# A nanobody against a DUF1330 domain-containing protein

The target is a DUF1330 domain-containing protein from Betaproteobacteria.

Target sequence: MPAYIVVDTVIKNEAEMEQYKLRAKPLVEKFGGQYLARGGQLVVKEHKLWSPTRIVLLRFDSVKQAEDFYESVEYQELLPVSRKAADRTFLIVEGIE

Starting nanobody, numbered sequentially along the chain: EVQLVESGGGLVQAGGSLRLFCAASGFTLSDGLVAWLRQAPGKRREWVALINRHGRTSYADSVKDRFTISRDNAKNTVSLQMNSLKPEDTAIYFCARLINYEEWLWGQGTQVTVSS

In silico complex, binder last:
Amino acid sequence: MPAYIVVDTVIKNEAEMEQYKLRAKPLVEKFGGQYLARGGQLVVKEHKLWSPTRIVLLRFDSVKQAEDFYESVEYQELLPVSRKAADRTFLIVEGIE
Amino acid sequence: EVQLVESGGGLVQAGGSLRLFCAASGFTLSDGLVAWLRQAPGKRREWVALINRHGRTSYADSVKDRFTISRDNAKNTVSLQMNSLKPEDTAIYFCARLINYEEWLWGQGTQVTVSS
Repeated sequence: MPAYIVVDTVIKNEAEMEQYKLRAKPLVEKFGGQYLARGGQLVVKEHKLWSPTRIVLLRFDSVKQAEDFYESVEYQELLPVSRKAADRTFLIVEGIE
Repeated sequence: EVQLVESGGGLVQAGGSLRLFCAASGFTLSDGLVAWLRQAPGKRREWVALINRHGRTSYADSVKDRFTISRDNAKNTVSLQMNSLKPEDTAIYFCARLINYEEWLWGQGTQVTVSS
């Protein structure tokens, strides 16, 4: 069963965000992840649960692979850069396909 | 009451080995992310090793191939085998367990001192 990481991001510091993006992409790929959306046009129809602003969508082959990525030393070391760069919601959801 | 208790720290000569243990009470270690971190005098706390609920391990570059994290589910412990110790490995070593989102339960730490 594939897994999807969904990230909603409110950018606070553009320079830190660029540093995060540069370091994050090769790490995602190292763990077998694939970007399906990365801050493209977002059309919000309803927002009673939360008001998303910038969506990143990643595909992994399993929840296990997605967790191995997030729970690596390399990604844990990158989290402080992410926190300076943005506020975010970060989810892993098991997919159908 | 939930607790993490580290043990196995001490004084060792450079090139020696130590094995640290982290024992959990009040919860199961194998169903979540467990870490070893360390803090040397005057430095920030740094990640040393991680083991996740799937058994996947991850290491900081500075300890790779010298340190091994492992889990004993029967004893509800996580250990850190530290080989080829160097004076720069001198630090307080902490066991930590992710308990909720970005919240970590910390042990009190165990001192490791590596003499020349």

All structures and binding changes here are computed predictions, not measurements.

## CDR2 and its neighbours around target residues 71–74

Trial 1. What is the verdict on S58→R with Y59→V? In the binder's CDR2, S58 packs against target S72 and V73 and hydrogen-bonds to E74 and the V73 backbone. Y59 only grazes V73.

Result: Predicted to be highly detrimental compared with the parent sequence, meaning the best design so far. No reliable pose emerges. Arginine may be too long for serine's niche, though either edit could be responsible.

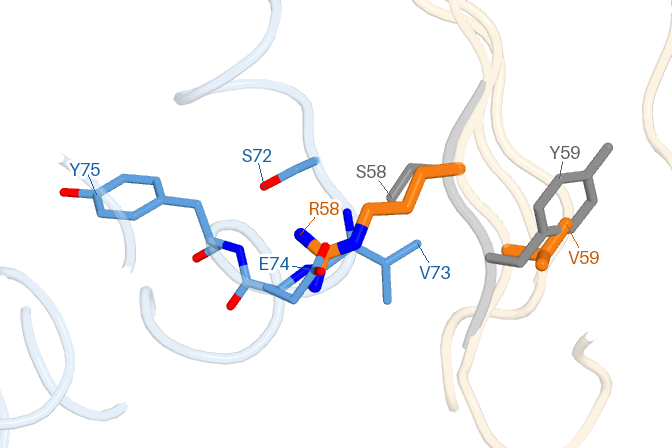
S58→R and Y59→V laid onto the parent's pose, with old side chains gray, new ones orange and target S72, V73, E74 and Y75 blue. In every panel, a dashed line is a polar contact in that particular model; the text follows the consensus of the predictions, so the two can differ.

Trial 2. Is L33→Y a good or bad idea for binding? L33, in CDR1, rests against target E71.

Result: A bad idea; predicted affinity drops sharply, and the binder cannot be placed with confidence. A rigid aromatic ring probably needs more room than this spot offers.

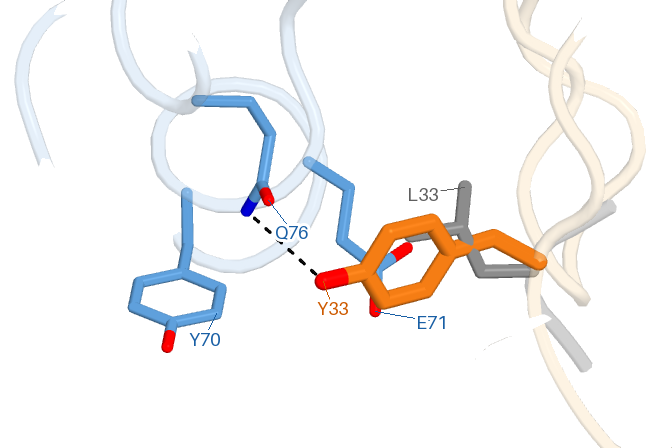
L33→Y near target Y70, E71 and Q76.

Trial 3. What do S58→T and Y59→R do to the strength of the complex? S58 bonds to target E74 and the V73 backbone, while Y59 hardly reaches V73.

Result: They strengthen it in the model and enter the parent sequence. T58 keeps the packing and backbone bond but loses the E74 bond, and R59 still only brushes V73. Binder L50 gains packing on target Q76, and binder R56 on target F31. That added packing may help, but neither edit can be credited alone.

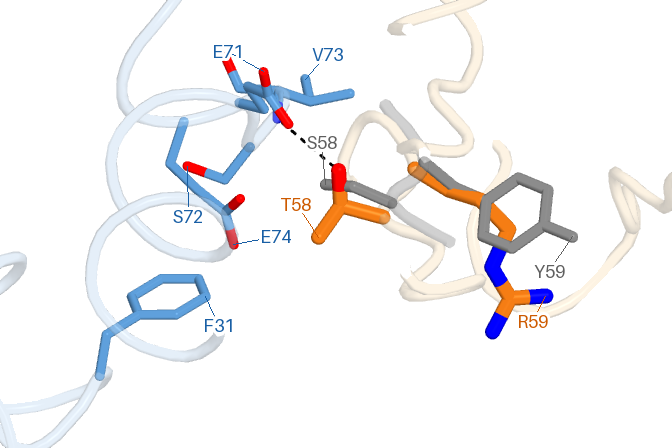
S58→T and Y59→R with target F31, S72, V73 and E74.

Trial 4. How do L33→F and R53→Y alter the interaction? L33 leans on target E71, and CDR2's R53 forms a salt bridge with target E67.

Result: The predicted interaction is greatly diminished, with no dependable pose. Tyrosine cannot replace the charge pairing, and phenylalanine may crowd position 33.

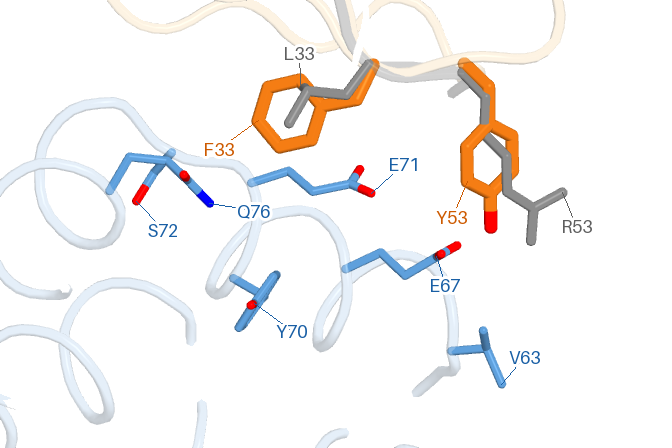
L33→F and R53→Y laid onto the parent's pose near target E67, Y70 and E71.

Trial 5. How would L50→H and E102→Y change the interaction? CDR2's L50 packs against target S72, V73 and Q76, and CDR3's E102 forms a salt bridge with target R83.

Result: They are predicted to weaken it greatly, leaving the placement uncertain. Both a nonpolar side chain and a charge partner disappear, and either loss could matter.

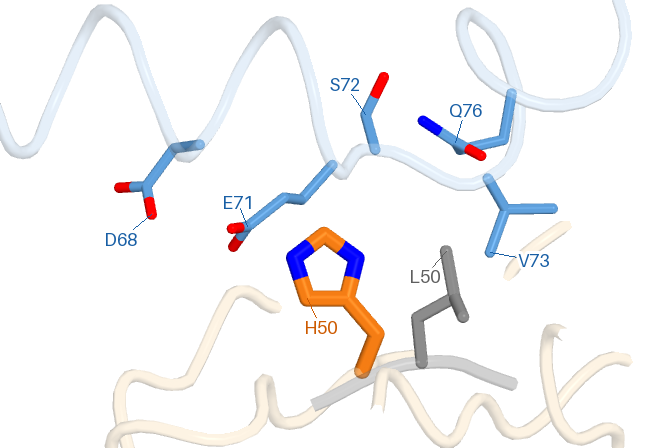
L50→H near target S72, V73 and Q76.

Trial 6. Does L50→M with T58→S at least match the parent sequence? L50 covers target S72, V73 and Q76, while T58 touches S72 and V73 and bonds to the V73 backbone.

Result: No, its predicted binding falls short. S58 recovers the E74 hydrogen bond, but M50 loses contact with S72. Flexible methionine may fit less snugly than leucine, although the edits are not separated.

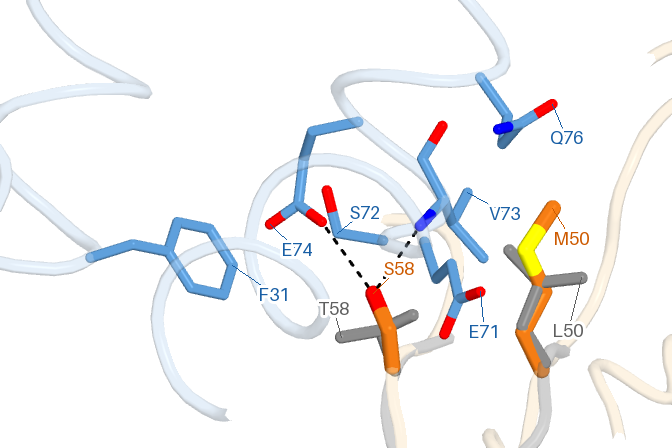
L50→M and T58→S with target S72, V73, E74 and Q76.

## CDR2 along the helix bearing target K64 and E67

Trial 7. What is the verdict on H54→D with R59→I? CDR2's H54 lies against target K64 and hydrogen-bonds to E67. R59 makes only glancing contact with target V73.

Result: Strongly detrimental in the prediction, which settles on no clear pose. Aspartate beside acidic E67 could be repelled, and losing R59 may contribute.

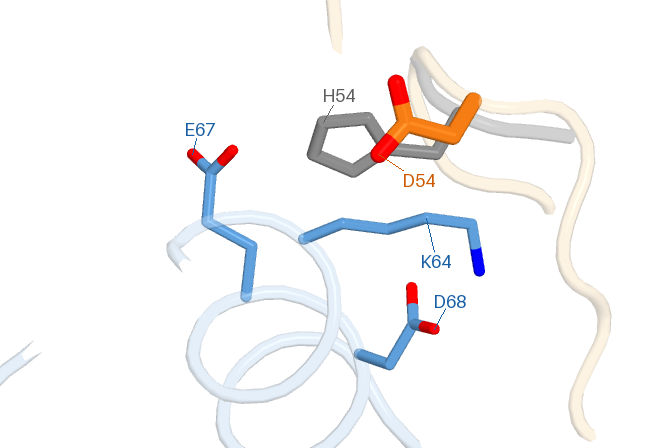
H54→D laid onto the parent's pose beside target K64, E67 and D68.

Trial 8. Are H54→L and E102→D a good or bad idea? H54 contacts target K64 and E67, and E102 pairs with target R83.

Result: A bad idea; predicted binding drops steeply and the docking becomes unreliable. Leucine's side chain cannot hydrogen-bond, and the shorter aspartate may struggle to reach R83.

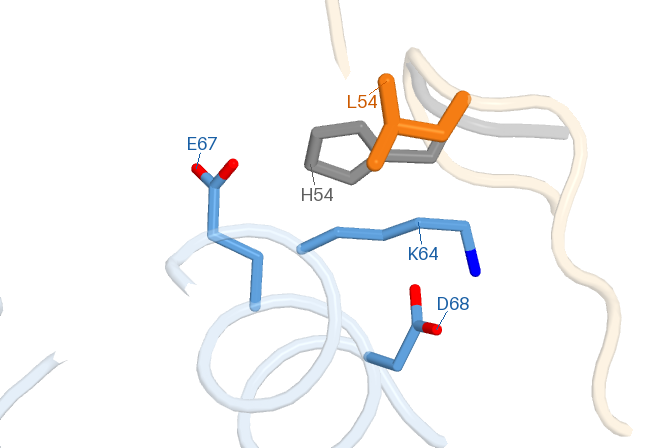
H54→L laid onto the parent's pose beside target K64, E67 and D68.

Trial 9. What do L50→N and R53→F do to the complex? L50 sits against target S72, V73 and Q76, while R53 pairs with target E67.

Result: They weaken it greatly in the model, with no trustworthy arrangement. Asparagine is a polar stand-in for leucine, and phenylalanine cannot form a salt bridge, so both are plausible causes.

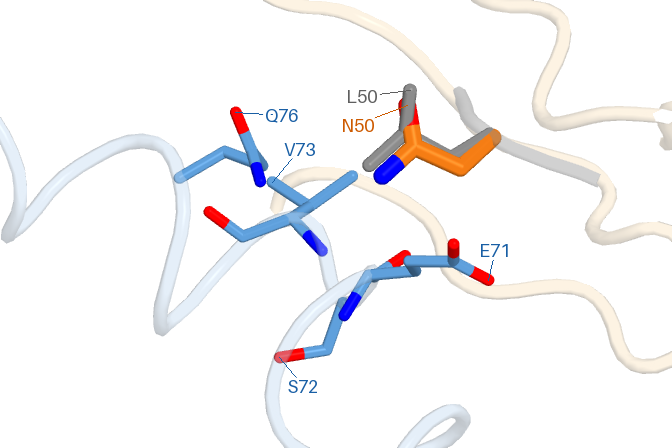
L50→N laid onto the parent's pose near target S72, V73 and Q76.

Trial 10. How does H54→W alter the interaction? H54 packs against target K64 and shares a hydrogen bond with E67.

Result: The predicted interaction is enhanced, and W54 joins the parent sequence. It keeps both contacts and also reaches target V63. Tryptophan, like histidine, offers a ring NH, and its broader face probably buries more nonpolar surface.

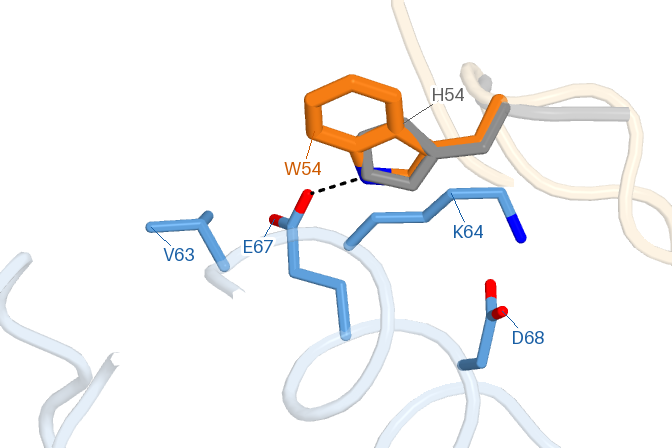
H54→W with target V63, K64, E67 and D68.

Trial 11. How would W54→Q change the interaction? W54 covers target V63 and K64 and bonds to E67.

Result: It is expected to weaken it greatly; no convincing pose remains. Glutamine can donate a hydrogen bond, which suggests that the flat ring matters too.

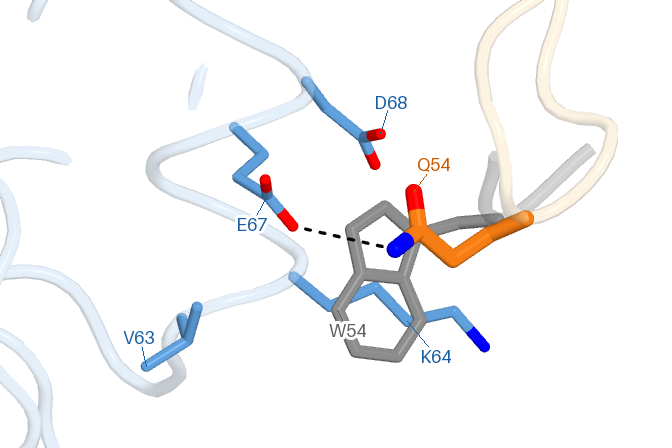
W54→Q with target V63, K64, E67 and D68.

Trial 12. Does L50→V with T58→S equal or beat the parent sequence? L50 reaches target S72, V73 and Q76, and T58 holds the V73 backbone.

Result: No, it falls short in the prediction. S58 regains the E74 bond, but the shorter V50 loses Q76, and binder R56 sits close to target K64, another positive charge. Reduced packing and repulsion may outweigh the extra bond.

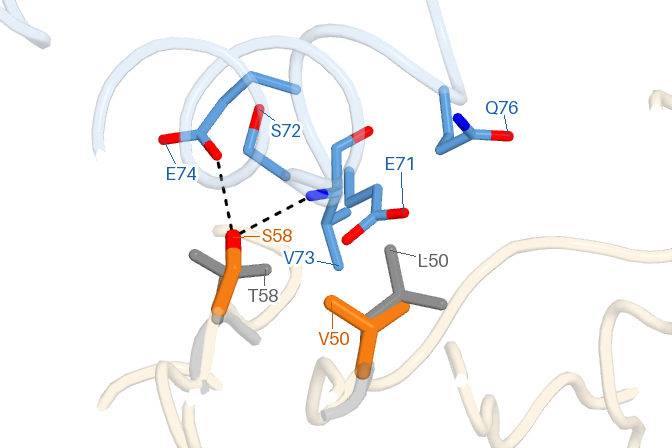
L50→V and T58→S with target S72, V73, E74 and Q76.

Trial 13. What is the verdict on R56→S with T58→S? CDR2's R56 packs against target F31 and D68 and forms a salt bridge with D68. T58 contacts target S72 and V73.

Result: Predicted to be beneficial, and both edits enter the parent sequence. S56 hydrogen-bonds to target K64 and D68. S58 gives up packing on V73 but keeps its backbone bond and adds E74. A small, neutral hydroxyl may suit the oppositely charged K64 and D68 better than arginine does, though the gain belongs to the pair of edits.

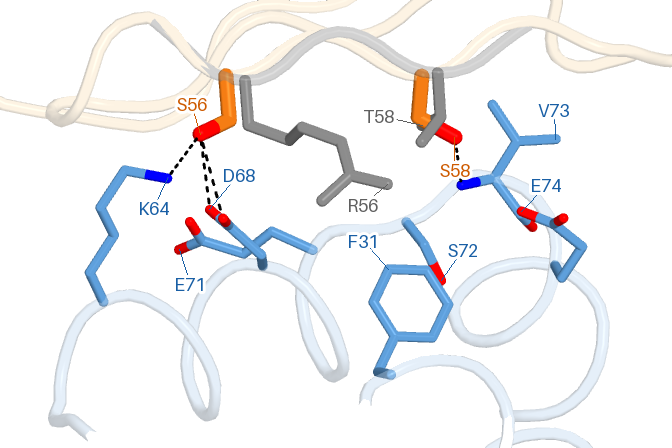
R56→S and T58→S with target F31, K64, D68, V73 and E74.

Trial 14. Are W54→E and S56→T a good or bad idea? W54 contacts target V63, K64 and E67, while S56 links K64 and D68.

Result: A bad idea; computed affinity falls sharply, without a well-defined pose. Glutamate removes the ring and brings negative charge near E67. Threonine's own effect cannot be separated.

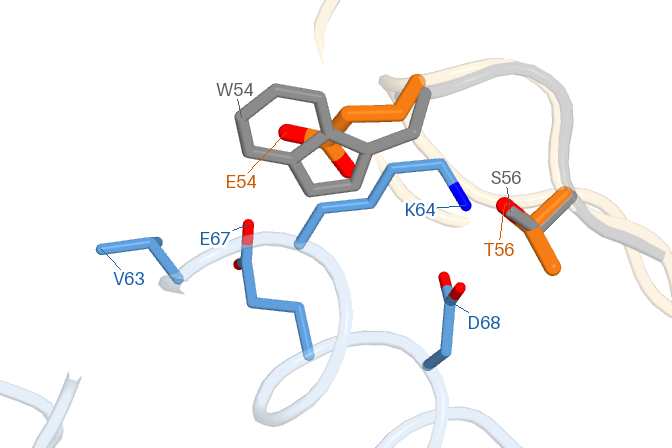
W54→E and S56→T laid onto the parent's pose near target V63, K64, E67 and D68.

Trial 15. What do N52→K and W54→M do to the complex? CDR2's N52 hydrogen-bonds to target D68 and E71 and packs against E71. W54 spans target V63, K64 and E67.

Result: They greatly weaken the modelled complex, leaving its geometry in doubt. Lysine complements the acids in charge but may be too long, and methionine has neither a ring nor a side-chain donor.

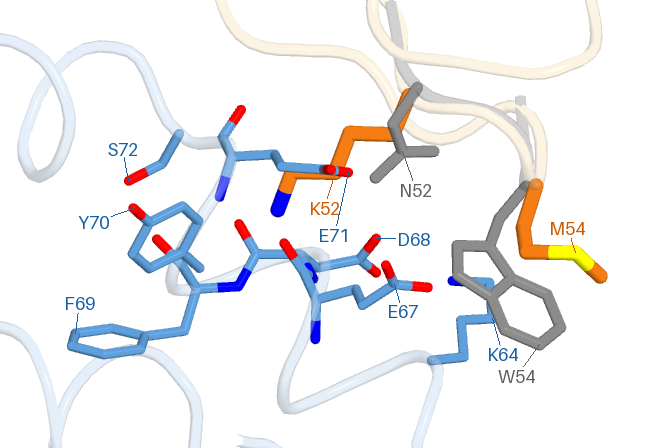
N52→K and W54→M laid onto the parent's pose near target K64, E67, D68 and E71.

## CDR1 and the surrounding contacts

Trial 16. How does L33→P alter the interaction? L33 packs against target E71.

Result: The predicted strength is essentially unaltered, and the parent sequence keeps L33. P33 still packs on E71, while binder L50 shifts from target S72 and V73 to E71. A compact nonpolar side chain appears sufficient here.

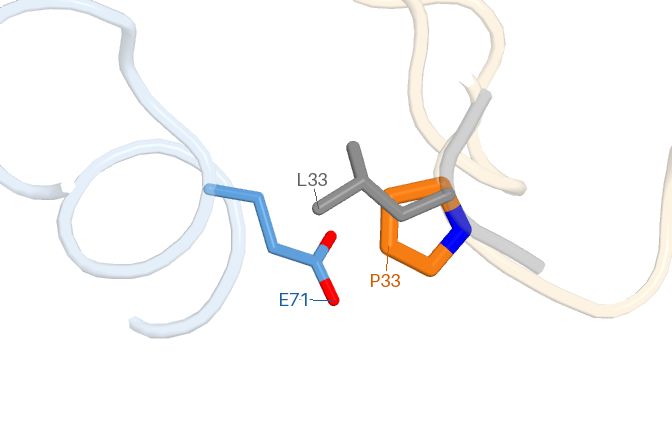
L33→P beside target E71.

Trial 17. How would L33→G and W104→F change the interaction? L33 meets target E71, and CDR3's W104 just skims target Q76.

Result: They are predicted to weaken it. G33 scarcely reaches E71, and F104 remains marginal. Binder L50 again trades target S72 and V73 for E71, and binder N52 loses its E71 bond. Glycine may leave too little support, though F104 could share responsibility.

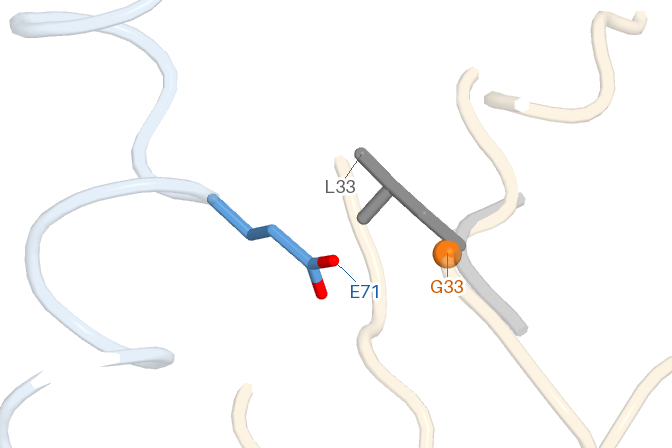
L33→G beside target E71.

Trial 18. Does W54→R at least match the parent sequence? W54 lies over target V63 and K64 and bonds to E67.

Result: No, predicted binding falls far short. R54 keeps K64 packing and forms a salt bridge with E67, but loses V63. Binder S58 loses its target E74 bond, while binder E102 gains packing on target R83. Charge pairing apparently cannot replace the ring.

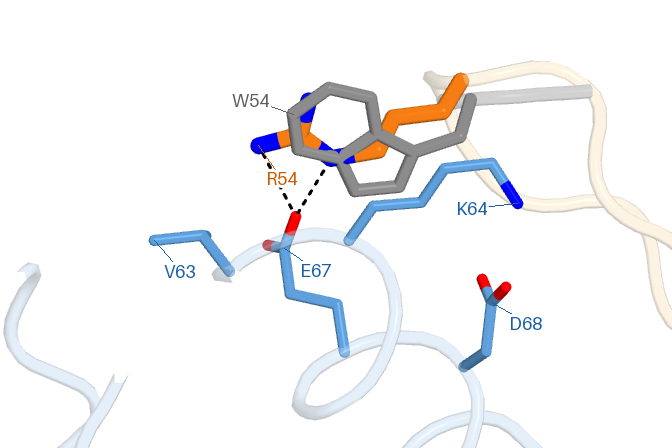
W54→R with target V63, K64, E67 and D68.

Trial 19. What is the verdict on S58→Q? S58 packs against target S72 and bonds to E74 and the V73 backbone.

Result: Predicted to be highly detrimental. Q58 keeps both bonds and packs on V73 instead of S72, and binder E102 gains packing on target R83. However, binder W47 loses target Q76, L50 loses S72, and N52 loses its E71 bond. The longer side chain probably pushes neighbouring contacts apart.

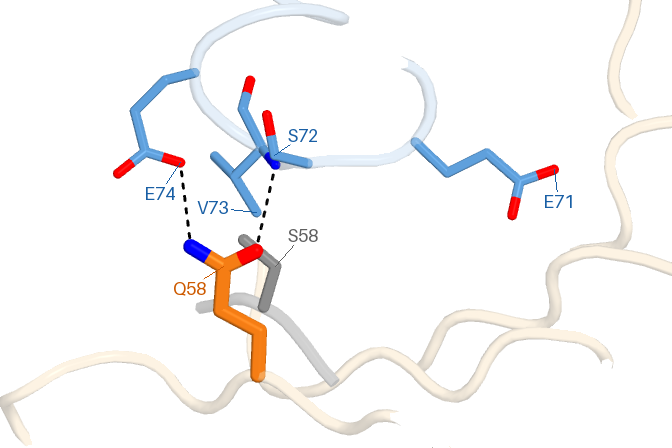
S58→Q with target E71, S72, V73 and E74.

## The interface as a whole

The best design comes from trial 13. It carries H54→W, R56→S and Y59→R, with position 58 back to serine. Its modelled interface is confident, and its predicted binding is far better than the starting design's.

Final sequence: EVQLVESGGGLVQAGGSLRLFCAASGFTLSDGLVAWLRQAPGKRREWVALINRWGSTSRADSVKDRFTISRDNAKNTVSLQMNSLKPEDTAIYFCARLINYEEWLWGQGTQVTVSS

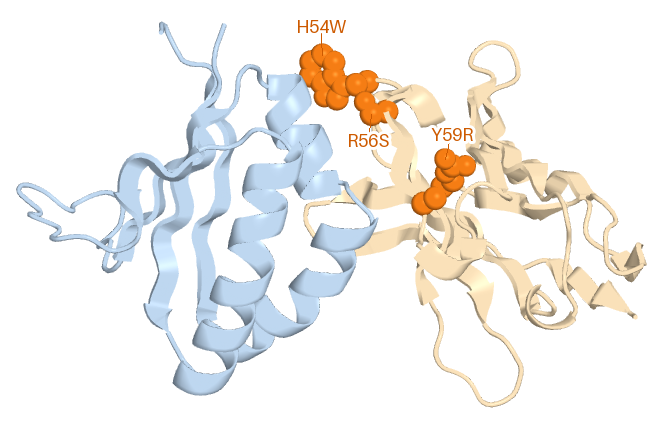
The final complex, with the target pale blue, the binder pale orange and side chains that differ from the start as orange spheres.

The predictions favor a binder whose CDR2 fits closely along target residues 63–74. Position 54 does best with tryptophan, an aromatic hydrogen-bond donor that covers target V63 and K64 and bonds to E67. Small hydroxyl side chains suit position 56, between target K64 and D68, and position 58, beside the V73 backbone and E74. Binder N52 adds bonds to target D68 and E71.

For packing, the models favor leucine at 50 against target S72 and V73, and leucine or proline at 33 against E71, with framework W47 covering target V73, Q76 and E77. Salt bridges from binder R53 to target E67 and binder E102 to target R83 seem worth keeping, although neither is tested alone.

The predictions disfavor aromatic rings at 33, long side chains at 58 and nonaromatic ones at 54, even when the replacement offers a hydrogen bond or salt bridge.